Designing an antibody Fv against an Sm domain-containing protein

A tryptophan in a loop is the landmark of this site on an Sm domain-containing protein from Sulfolobaceae. The strands and loops nearby mix aliphatic side chains with charged residues and tyrosines. All structures and binding outcomes here come from computation, and none has been measured.

Target sequence: MSDAKIVLENLLDKSILIIVRWDIRIKGTLKGFDNHLNVLLTDAEEIIDETKSRKLGTIVIRGDSITYIYAVE

Starting Fv: VH: EVQLVESGGDLVKPGGSLKLSCAASRFSIEFYFMSWVRQTPDKRLEWVATINLDGSEKYYPDSVKGRFTISRDNAKNTLYLQMSSLRSEDTAMYYCARAFSGAMSYWGQGTSVTVSS VL: DVVMTQTPLSLPVSLGDQASISCRSSQSLLLFFGSNGLHWYLQKPGQSPKVLMYKAPYRASGVSDRFSGSGSGTDFTLKISRVEAEDLGVYFCSQNLEGKTTFGAGTKLELK

Predicted structure:
Amino acid sequence: MSDAKIVLENLLDKSILIIVRWDIRIKGTLKGFDNHLNVLLTDAEEIIDETKSRKLGTIVIRGDSITYIYAVE
Amino acid sequence: EVQLVESGGDLVKPGGSLKLSCAASRFSIEFYFMSWVRQTPDKRLEWVATINLDGSEKYYPDSVKGRFTISRDNAKNTLYLQMSSLRSEDTAMYYCARAFSGAMSYWGQGTSVTVSS
Amino acid sequence: DVVMTQTPLSLPVSLGDQASISCRSSQSLLLFFGSNGLHWYLQKPGQSPKVLMYKAPYRASGVSDRFSGSGSGTDFTLKISRVEAEDLGVYFCSQNLEGKTTFGAGTKLELK
Repeated sequence: MSDAKIVLENLLDKSILIIVRWDIRIKGTLKGFDNHLNVLLTDAEEIIDETKSRKLGTIVIRGDSITYIYAVE
Repeated sequence: EVQLVESGGDLVKPGGSLKLSCAASRFSIEFYFMSWVRQTPDKRLEWVATINLDGSEKYYPDSVKGRFTISRDNAKNTLYLQMSSLRSEDTAMYYCARAFSGAMSYWGQGTSVTVSS
Repeated sequence: DVVMTQTPLSLPVSLGDQASISCRSSQSLLLFFGSNGLHWYLQKPGQSPKVLMYKAPYRASGVSDRFSGSGSGTDFTLKISRVEAEDLGVYFCSQNLEGKTTFGAGTKLELK
């Protein structure tokens, strides 16, 4: 299992922040991922600025578009 | 309030080099893409560099690629722009900016660079 | 390169007028999440630019609801419902498709 998959497995069911290229920020609950690091988020939101977001619902983000993944504290 | 303070602008001769600095305060740059944007004497804005969170990716327009290098020191909360092979068309006010979601969300006051014989 | 075209380049107004500024891009700015990668900035005389609008319609913190942004894809509009003296300056649009930012040439909002 790759190091990235080990990290993602530990983040299942947690709130995470994903930075998609080119600094697009998506927050949501991690519900799954596959061998290509495509990720399933529920209750997802696109973060517009520090105070505004746009609801996305349930989405899949392609692994090839992800640059960073963070746990939300 | 977020603050960005640029320094290092000067008068230089064509072919010269100059290093600009941007000191950030009241936020940590380590969580943000950071950029340099210049305003030329005709008042047009031209983006000149962007750097990701850890410096592993750097982006430039063709007009400066190979001559300018953006860098960051997250421990010092400082952004840099190394300029070399300067040309008269590089004359501008240089702004440091914090990027967020594709926008330049906060801008410094600028530092003036003049390239003249 | 994505070319951003602003019209008009100069917009003389009287205080209290409605103002409308157009920004067109050479490529669609619609992101697959449904938002647009188009932003607006205001540069007041003697000041640095400041972000005014994010992703077309989203006002930055502290921006009056007299400002509204609209449009999708390639055609975008910024409207000011009642121009005040503090609104005078140069308005720029920008895009950040593929990590490369380009700006429009600017629209100078000035008194008649």

Binder residues are marked HC (heavy chain) or LC (light chain), and unmarked residues belong to the target. Numbering runs sequentially along each chain and follows no antibody scheme. Each variant is built on and compared with the baseline, the best design up to that point.

1. Up, down or flat: how does combining HC Phe31Tyr, HC Tyr59Val, HC Phe100Tyr and HC Gly102Phe affect binding? Prediction: down. HC Tyr31 keeps the backbone hydrogen bond to Arg25, HC Val59 still meets Trp22, and HC Tyr100 covers the same Arg25 and Ile47–Asp49 patch in place of phenylalanine. HC Phe102 presses against Trp22 and Asp23, which glycine only grazed. These contacts do not explain the decline.

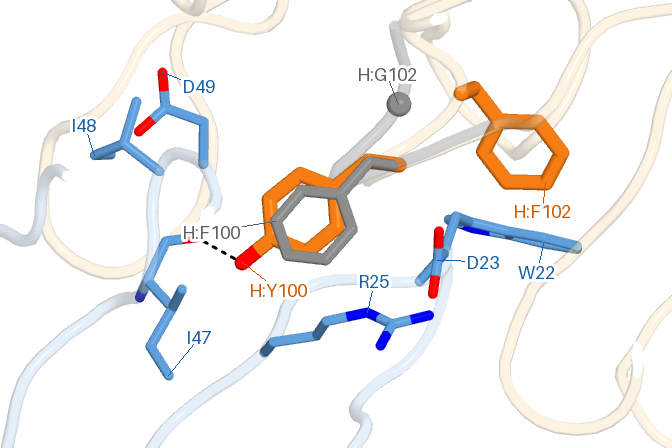
HC Phe100Tyr and HC Gly102Phe near Trp22, Asp23, Arg25 and Ile47–Asp49, with old side chains gray, new ones orange and target residues blue. Throughout, dashed lines are the polar contacts of just the one model drawn; the text counts only contacts that most of the models share.

2. How does predicted affinity change with HC Gly102Asn, LC Phe33Trp, LC Glu98Asn and LC Gly99Ile? Prediction: it falls. In CDR-L1, LC Phe33 lies against a hydrophobic patch of Ile24, Ile26, Leu56 and Ile59. The larger tryptophan keeps only Ile24 of these and hydrogen-bonds to Glu46, suggesting a poorer fit. HC Asn102 reaches Ile24, LC Asn98 and LC Ile99 touch Trp22, and HC Asn52 loses its hydrogen bond to Tyr68.

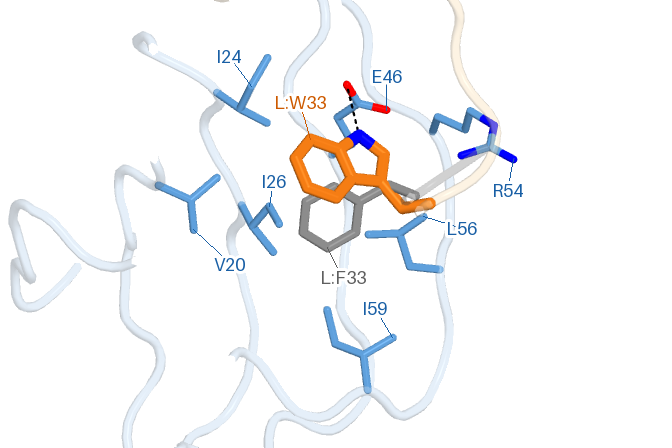
LC Phe33Trp with Ile24, Ile26, Glu46, Leu56 and Ile59.

3. In which direction do HC Phe33Leu, HC Phe100Gly, HC Ser101Thr and LC Glu98Asp push binding? Prediction: downward. Glycine at HC 100, in CDR-H3, has no side chain to cover Arg25 and Ile47–Asp49, a plausible cost. HC Thr101 gives up the backbone-to-backbone hydrogen bond with Asp23 and bonds to the backbone of Ile48 instead of Ile47. HC Leu33 and LC Asp98 stay with Asp23 and Trp22, respectively.

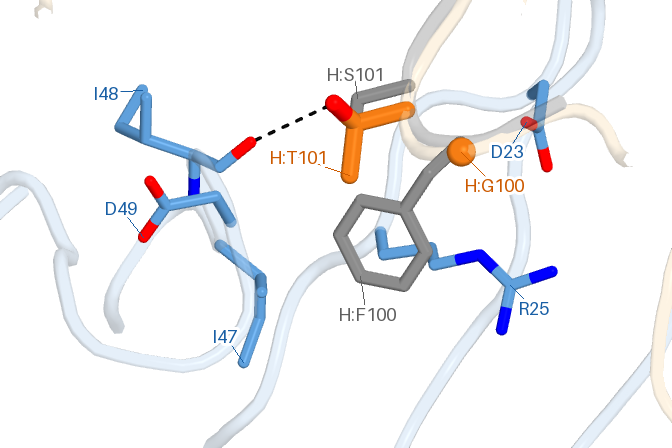
HC Ser101Thr and HC Phe100Gly beside Asp23, Arg25 and Ile47–Asp49.

4. May I ask whether HC Leu53Phe, HC Gly102Arg, LC Tyr54Arg and LC Gly99Thr are bad news for binding? Prediction: neither good nor bad, so the baseline stays. HC Arg102 hydrogen-bonds to the backbone of Arg21 and Trp22, LC Arg54 forms a salt bridge with Asp49, and LC Thr99 meets Trp22. However, HC Phe53 loses Tyr70, and HC Asp54 loses its hydrogen bond to Tyr68. Gains and losses may cancel.

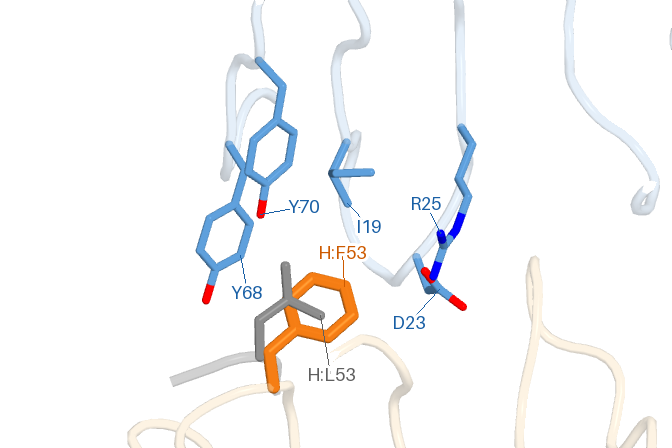
HC Leu53Phe near Ile19, Tyr68 and Tyr70.

5. Is binding up, down or flat with HC Glu30Lys, HC Phe33Tyr and HC Phe100Leu? Prediction: up, and this variant becomes the baseline. HC 30 has no lasting target contact before or after. HC Tyr33 still rests against Asp23, now carrying a hydroxyl that may suit that polar neighbor. HC Leu100 keeps Arg25 and Asp49 but releases Ile47 and Ile48, while LC Ser35 gains Arg54. No single mutation can take the credit.

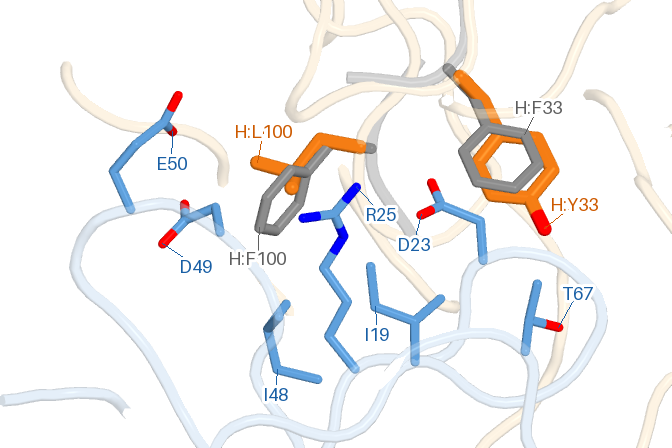
HC Phe100Leu and HC Phe33Tyr with Asp23, Arg25, Ile48 and Asp49.

6. What happens to predicted affinity with HC Tyr32Pro? Prediction: it falls sharply. The tyrosine only brushes Arg25, and proline even gains contact with Tyr68. Yet neighboring HC Phe31 loses its backbone hydrogen bond to Arg25, and LC Ser35 leaves Arg54. Proline restricts the backbone and lacks an amide hydrogen, so it probably distorts CDR-H1. A residue can matter while hardly meeting the target.

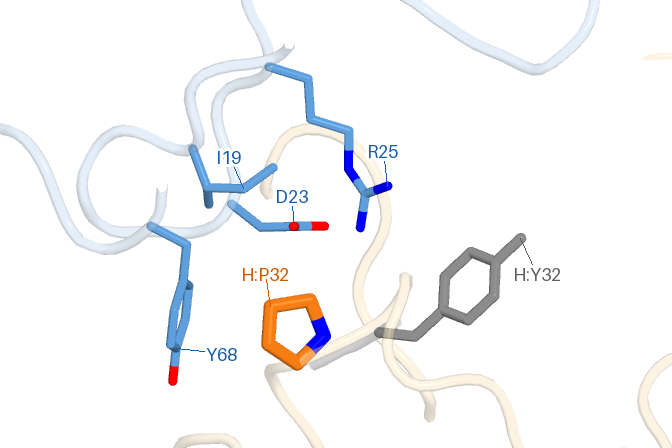
HC Tyr32Pro near Arg25 and Tyr68.

7. Which way do HC Asp54Arg, HC Leu100Asn, LC Glu98Ile and LC Gly99Ile push binding? Prediction: steeply downward. The complex cannot be modelled reliably, so the new contacts are unknown. The mutations reverse the charge of a residue that hydrogen-bonds to Tyr68, replace the leucine against Arg25 and Asp49 with a polar amide, and put hydrophobic groups where the baseline meets Trp22. Any of these could contribute.

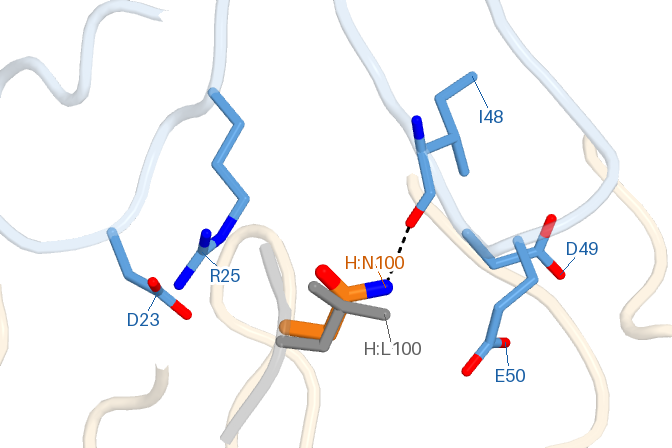
HC Leu100Asn with Arg25, Asp49 and Glu50.

8. Are HC Tyr32Leu, HC Ala99Leu, LC Phe33Pro and LC Arg59Val bad news for binding? Prediction: yes, bad news. LC Pro33 keeps the backbone hydrogen bond to Arg54 but abandons Ile24, Ile26, Leu56 and Ile59, a likely cost. LC Val59 preserves the backbone bond to Lys52, and both new leucines remain at the margin. Elsewhere, HC Glu57 loses a salt bridge with Arg21.

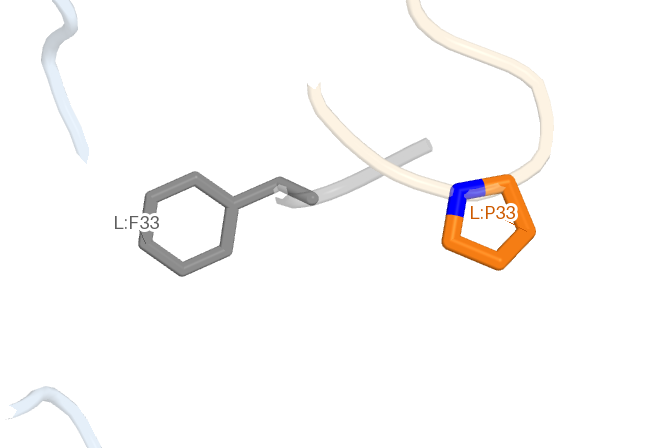
LC Phe33Pro, with the old binder laid onto the new pose and no target residue close enough to draw.

9. Up, down or flat: what does LC Phe32Arg do to binding? Prediction: up, making this the new baseline. The phenylalanine has no consistent partner, whereas arginine lies against Val20 and hydrogen-bonds to Ser65. Its long nonpolar stem and polar tip appear to suit that mixed surface. Next door, LC Phe33 extends its contact to Ile61, and LC Tyr58 gains Lys52. Here the gain belongs to one mutation.

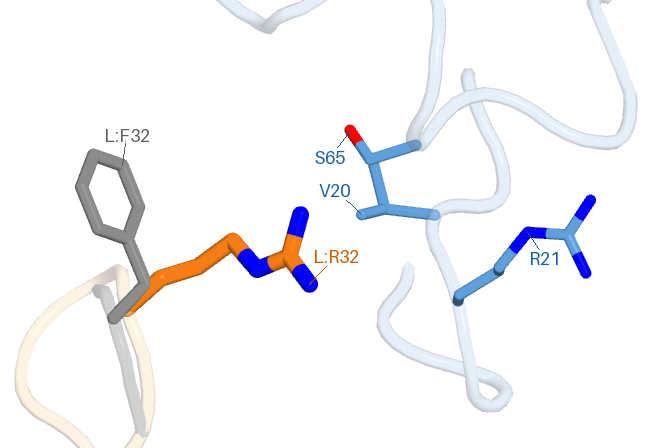
LC Phe32Arg beside Val20, Arg21 and Ser65.

10. How does predicted affinity respond to HC Leu53Pro, HC Arg98Gly and LC Gly99Pro? Prediction: it falls. HC Pro53 still touches Tyr68 but loses the backbone hydrogen bond that leucine makes to it. HC Gly98 removes the salt bridge with Glu50. A new hydrogen bond from HC Tyr106 to Glu50 and contact between LC Pro99 and Trp22 apparently fail to compensate.

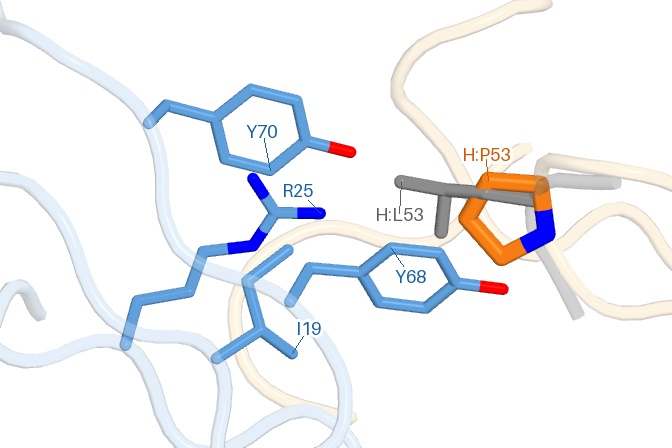
HC Leu53Pro near Ile19, Tyr68 and Tyr70.

11. In which direction do HC Tyr33Phe, HC Ala99Met, LC Arg32Phe and LC Ser35Thr move binding? Prediction: far downward. LC Phe32 trades Val20 and the Ser65 hydrogen bond for Ile24, reversing the previous improvement. HC Phe33 stays against Asp23 without a hydroxyl, LC Thr35 keeps the hydrogen bond to Glu46, and HC Met99 only skims Asp23. LC Tyr58 also lets go of Lys52 and Arg54.

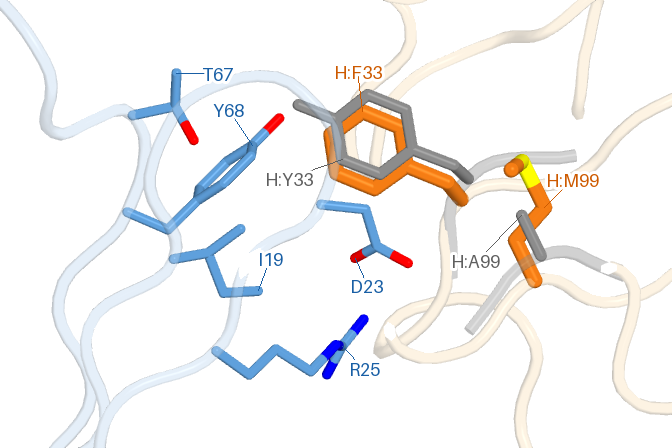
HC Tyr33Phe and HC Ala99Met with Asp23, Arg25 and Tyr68.

12. Are HC Tyr33Phe, LC Arg32Phe and LC Ser35Thr bad news when HC Ala99 is left alone? Prediction: yes, very bad news, so the methionine is not needed for a large drop. LC Phe32 touches both Val20 and Ile24 this time, but its ring cannot replace the hydrogen bond to Ser65. HC Phe33 and LC Thr35 keep their partners, and LC Tyr58 again loses Lys52 and Arg54.

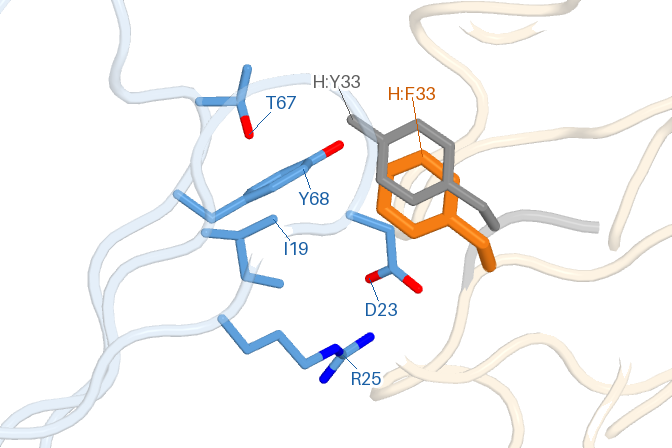
HC Tyr33Phe near Asp23, Arg25 and Thr67.

13. Is binding up, down or flat with HC Leu53Ile, HC Leu100Tyr, HC Gly102Arg and LC Glu98Arg? Prediction: down. HC Ile53 holds Tyr68, LC Arg98 holds Trp22, and HC Tyr100 adds Ile47 and Glu50. HC Arg102 exchanges glycine's backbone hydrogen bond to Asp23 for bonds to the Arg21 and Trp22 backbone. The salt bridge from HC Glu57 to Arg21 disappears, perhaps because the added positive charge is unwelcome there.

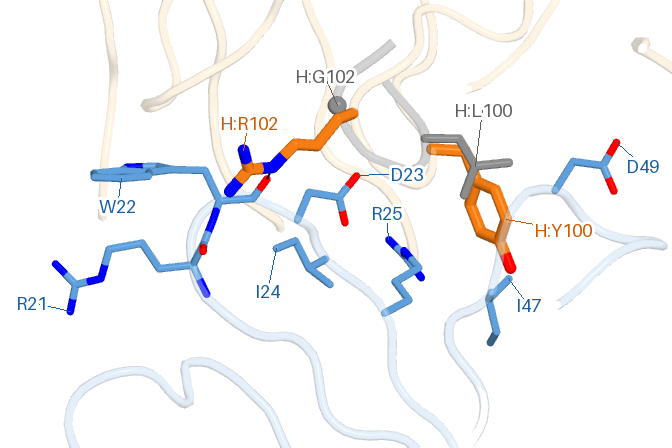
HC Leu100Tyr and HC Gly102Arg with Arg21–Arg25, Ile47 and Asp49.

14. What change in predicted affinity follows HC Leu53Val, HC Asp54Thr, LC Leu31Val and LC Phe33Val? Prediction: a large fall. LC Val33 loses the whole hydrophobic patch, probably because it is too short, and neighboring LC Arg32 loses Val20 and Ser65. HC Val53 drops the backbone hydrogen bond to Tyr68, although HC Thr54 still bonds to that tyrosine. LC Val31, like leucine, only grazes Ile24.

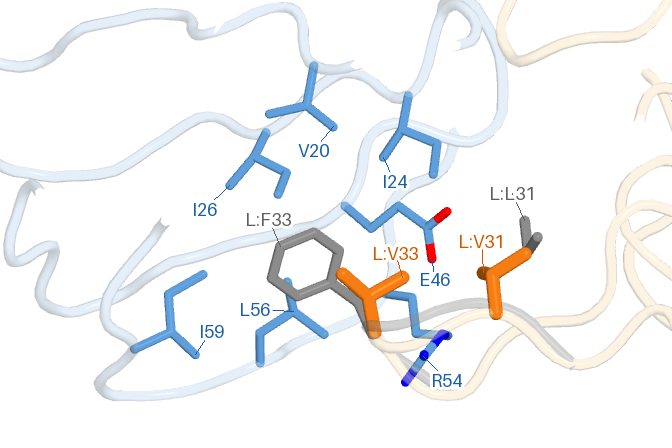
LC Phe33Val and LC Leu31Val with Ile24, Ile26, Leu56 and Ile59.

15. Where does LC Thr101His push binding? Prediction: nowhere much, and the baseline is kept. Neither side chain at this CDR-L3 position has a lasting contact with the target, which fits the neutral result. LC Lys55 stops nestling against Glu46, with no evident cost.

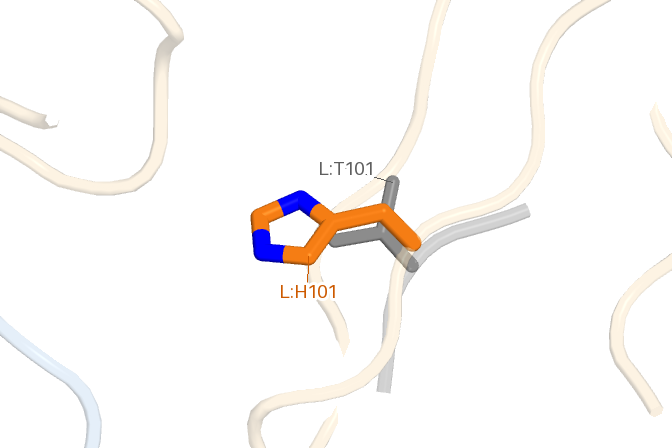
LC Thr101His, with no target residue close enough to draw.

16. Would HC Tyr33Phe, HC Ala99Lys, HC Leu100Phe and LC Ser35Thr be bad news for binding? Prediction: yes, very bad news. HC Phe100 regains Ile47 and Ile48, and HC Lys99 hardly reaches Asp23, while LC Arg32 loses Val20 and LC Phe33 loses Ile61. HC Tyr33Phe and LC Ser35Thr keep their partners, yet every variant carrying this pair is predicted to drop sharply. That makes them suspects, though neither is tested alone.

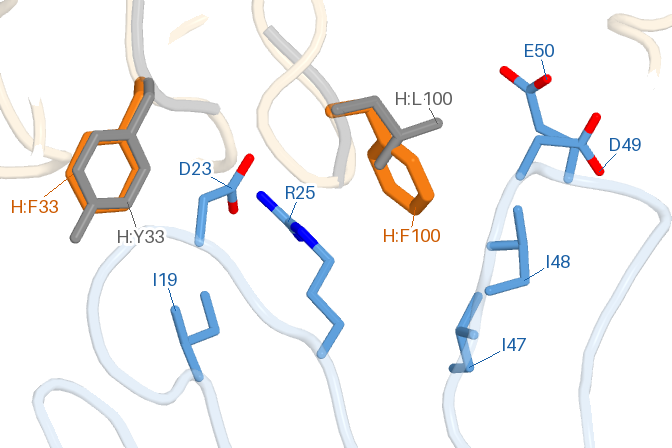
HC Leu100Phe and HC Tyr33Phe beside Asp23, Arg25 and Ile47–Glu50.

17. Up, down or flat: how do HC Ala99Val, LC Asn36Tyr, LC Tyr54Ser and LC Thr101His affect binding? Prediction: up, and all are carried forward. HC Val99 lightly brushes Asp23 and Arg25, and HC Leu100 gains Glu50. In the framework, LC Ser54 gives up most of the tyrosine's contact with Ile48 and Asp49. LC Tyr36 and LC His101 have no steady partners, and the histidine was neutral alone. The contacts leave the gain unexplained, though the loops may be better supported.

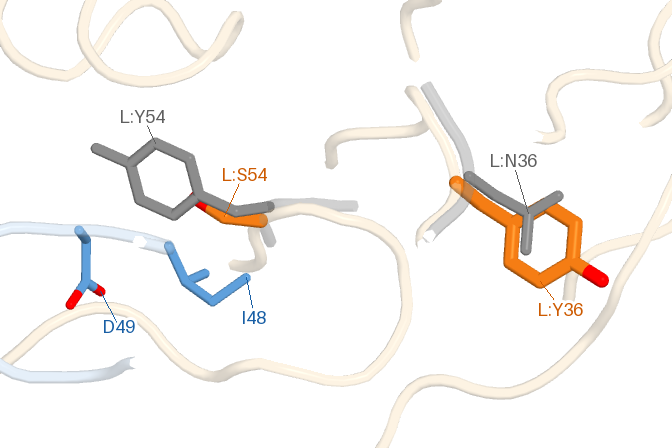
LC Tyr54Ser and LC Asn36Tyr with Ile48 and Asp49.

Variant 17 is the best design overall, with a confidently modelled interface and far better predicted binding than the start. It carries HC Glu30Lys, HC Phe33Tyr, HC Ala99Val, HC Phe100Leu, LC Phe32Arg, LC Asn36Tyr, LC Tyr54Ser and LC Thr101His.

Final Fv: VH: EVQLVESGGDLVKPGGSLKLSCAASRFSIKFYYMSWVRQTPDKRLEWVATINLDGSEKYYPDSVKGRFTISRDNAKNTLYLQMSSLRSEDTAMYYCARVLSGAMSYWGQGTSVTVSS VL: DVVMTQTPLSLPVSLGDQASISCRSSQSLLLRFGSYGLHWYLQKPGQSPKVLMSKAPYRASGVSDRFSGSGSGTDFTLKISRVEAEDLGVYFCSQNLEGKHTFGAGTKLELK

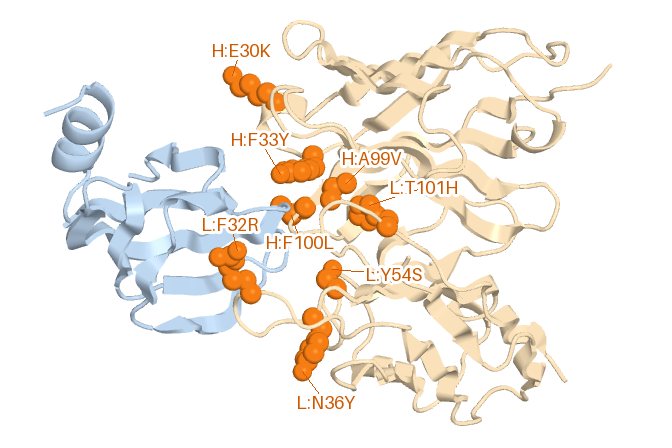
The whole final complex, with the target pale blue, the binder pale orange and side chains that differ from the start as orange spheres.

On the light chain, the predictions favor phenylalanine at LC 33 to cover Val20, Ile24, Ile26, Leu56, Ile59 and Ile61. Beside it they favor arginine at LC 32, the only gain traced to a single mutation, although the final model keeps its Val20 contact without the Ser65 hydrogen bond. Glu46 is met by a hydrogen bond from LC Ser35 and a salt bridge from LC Lys55.

On the heavy chain, the favored design sets HC Tyr33 and compact HC Ser101 and HC Gly102 against Asp23. Aliphatic HC Leu100 lies across Arg25, Asp49 and Glu50, and positively charged HC Arg98 pairs with Glu50. HC Leu53 and HC Asp54 give Tyr68 nonpolar contact and hydrogen bonds, while HC Tyr59 and LC Glu98 meet Trp22.

The predictions argue most directly against proline at HC 32. With less certainty, because the mutations come in groups, they discourage resizing LC Phe33, returning to an aromatic ring at HC 100, or pairing HC Tyr33Phe with LC Ser35Thr. Extra contact around Trp22 brings no predicted gain in any variant that adds it.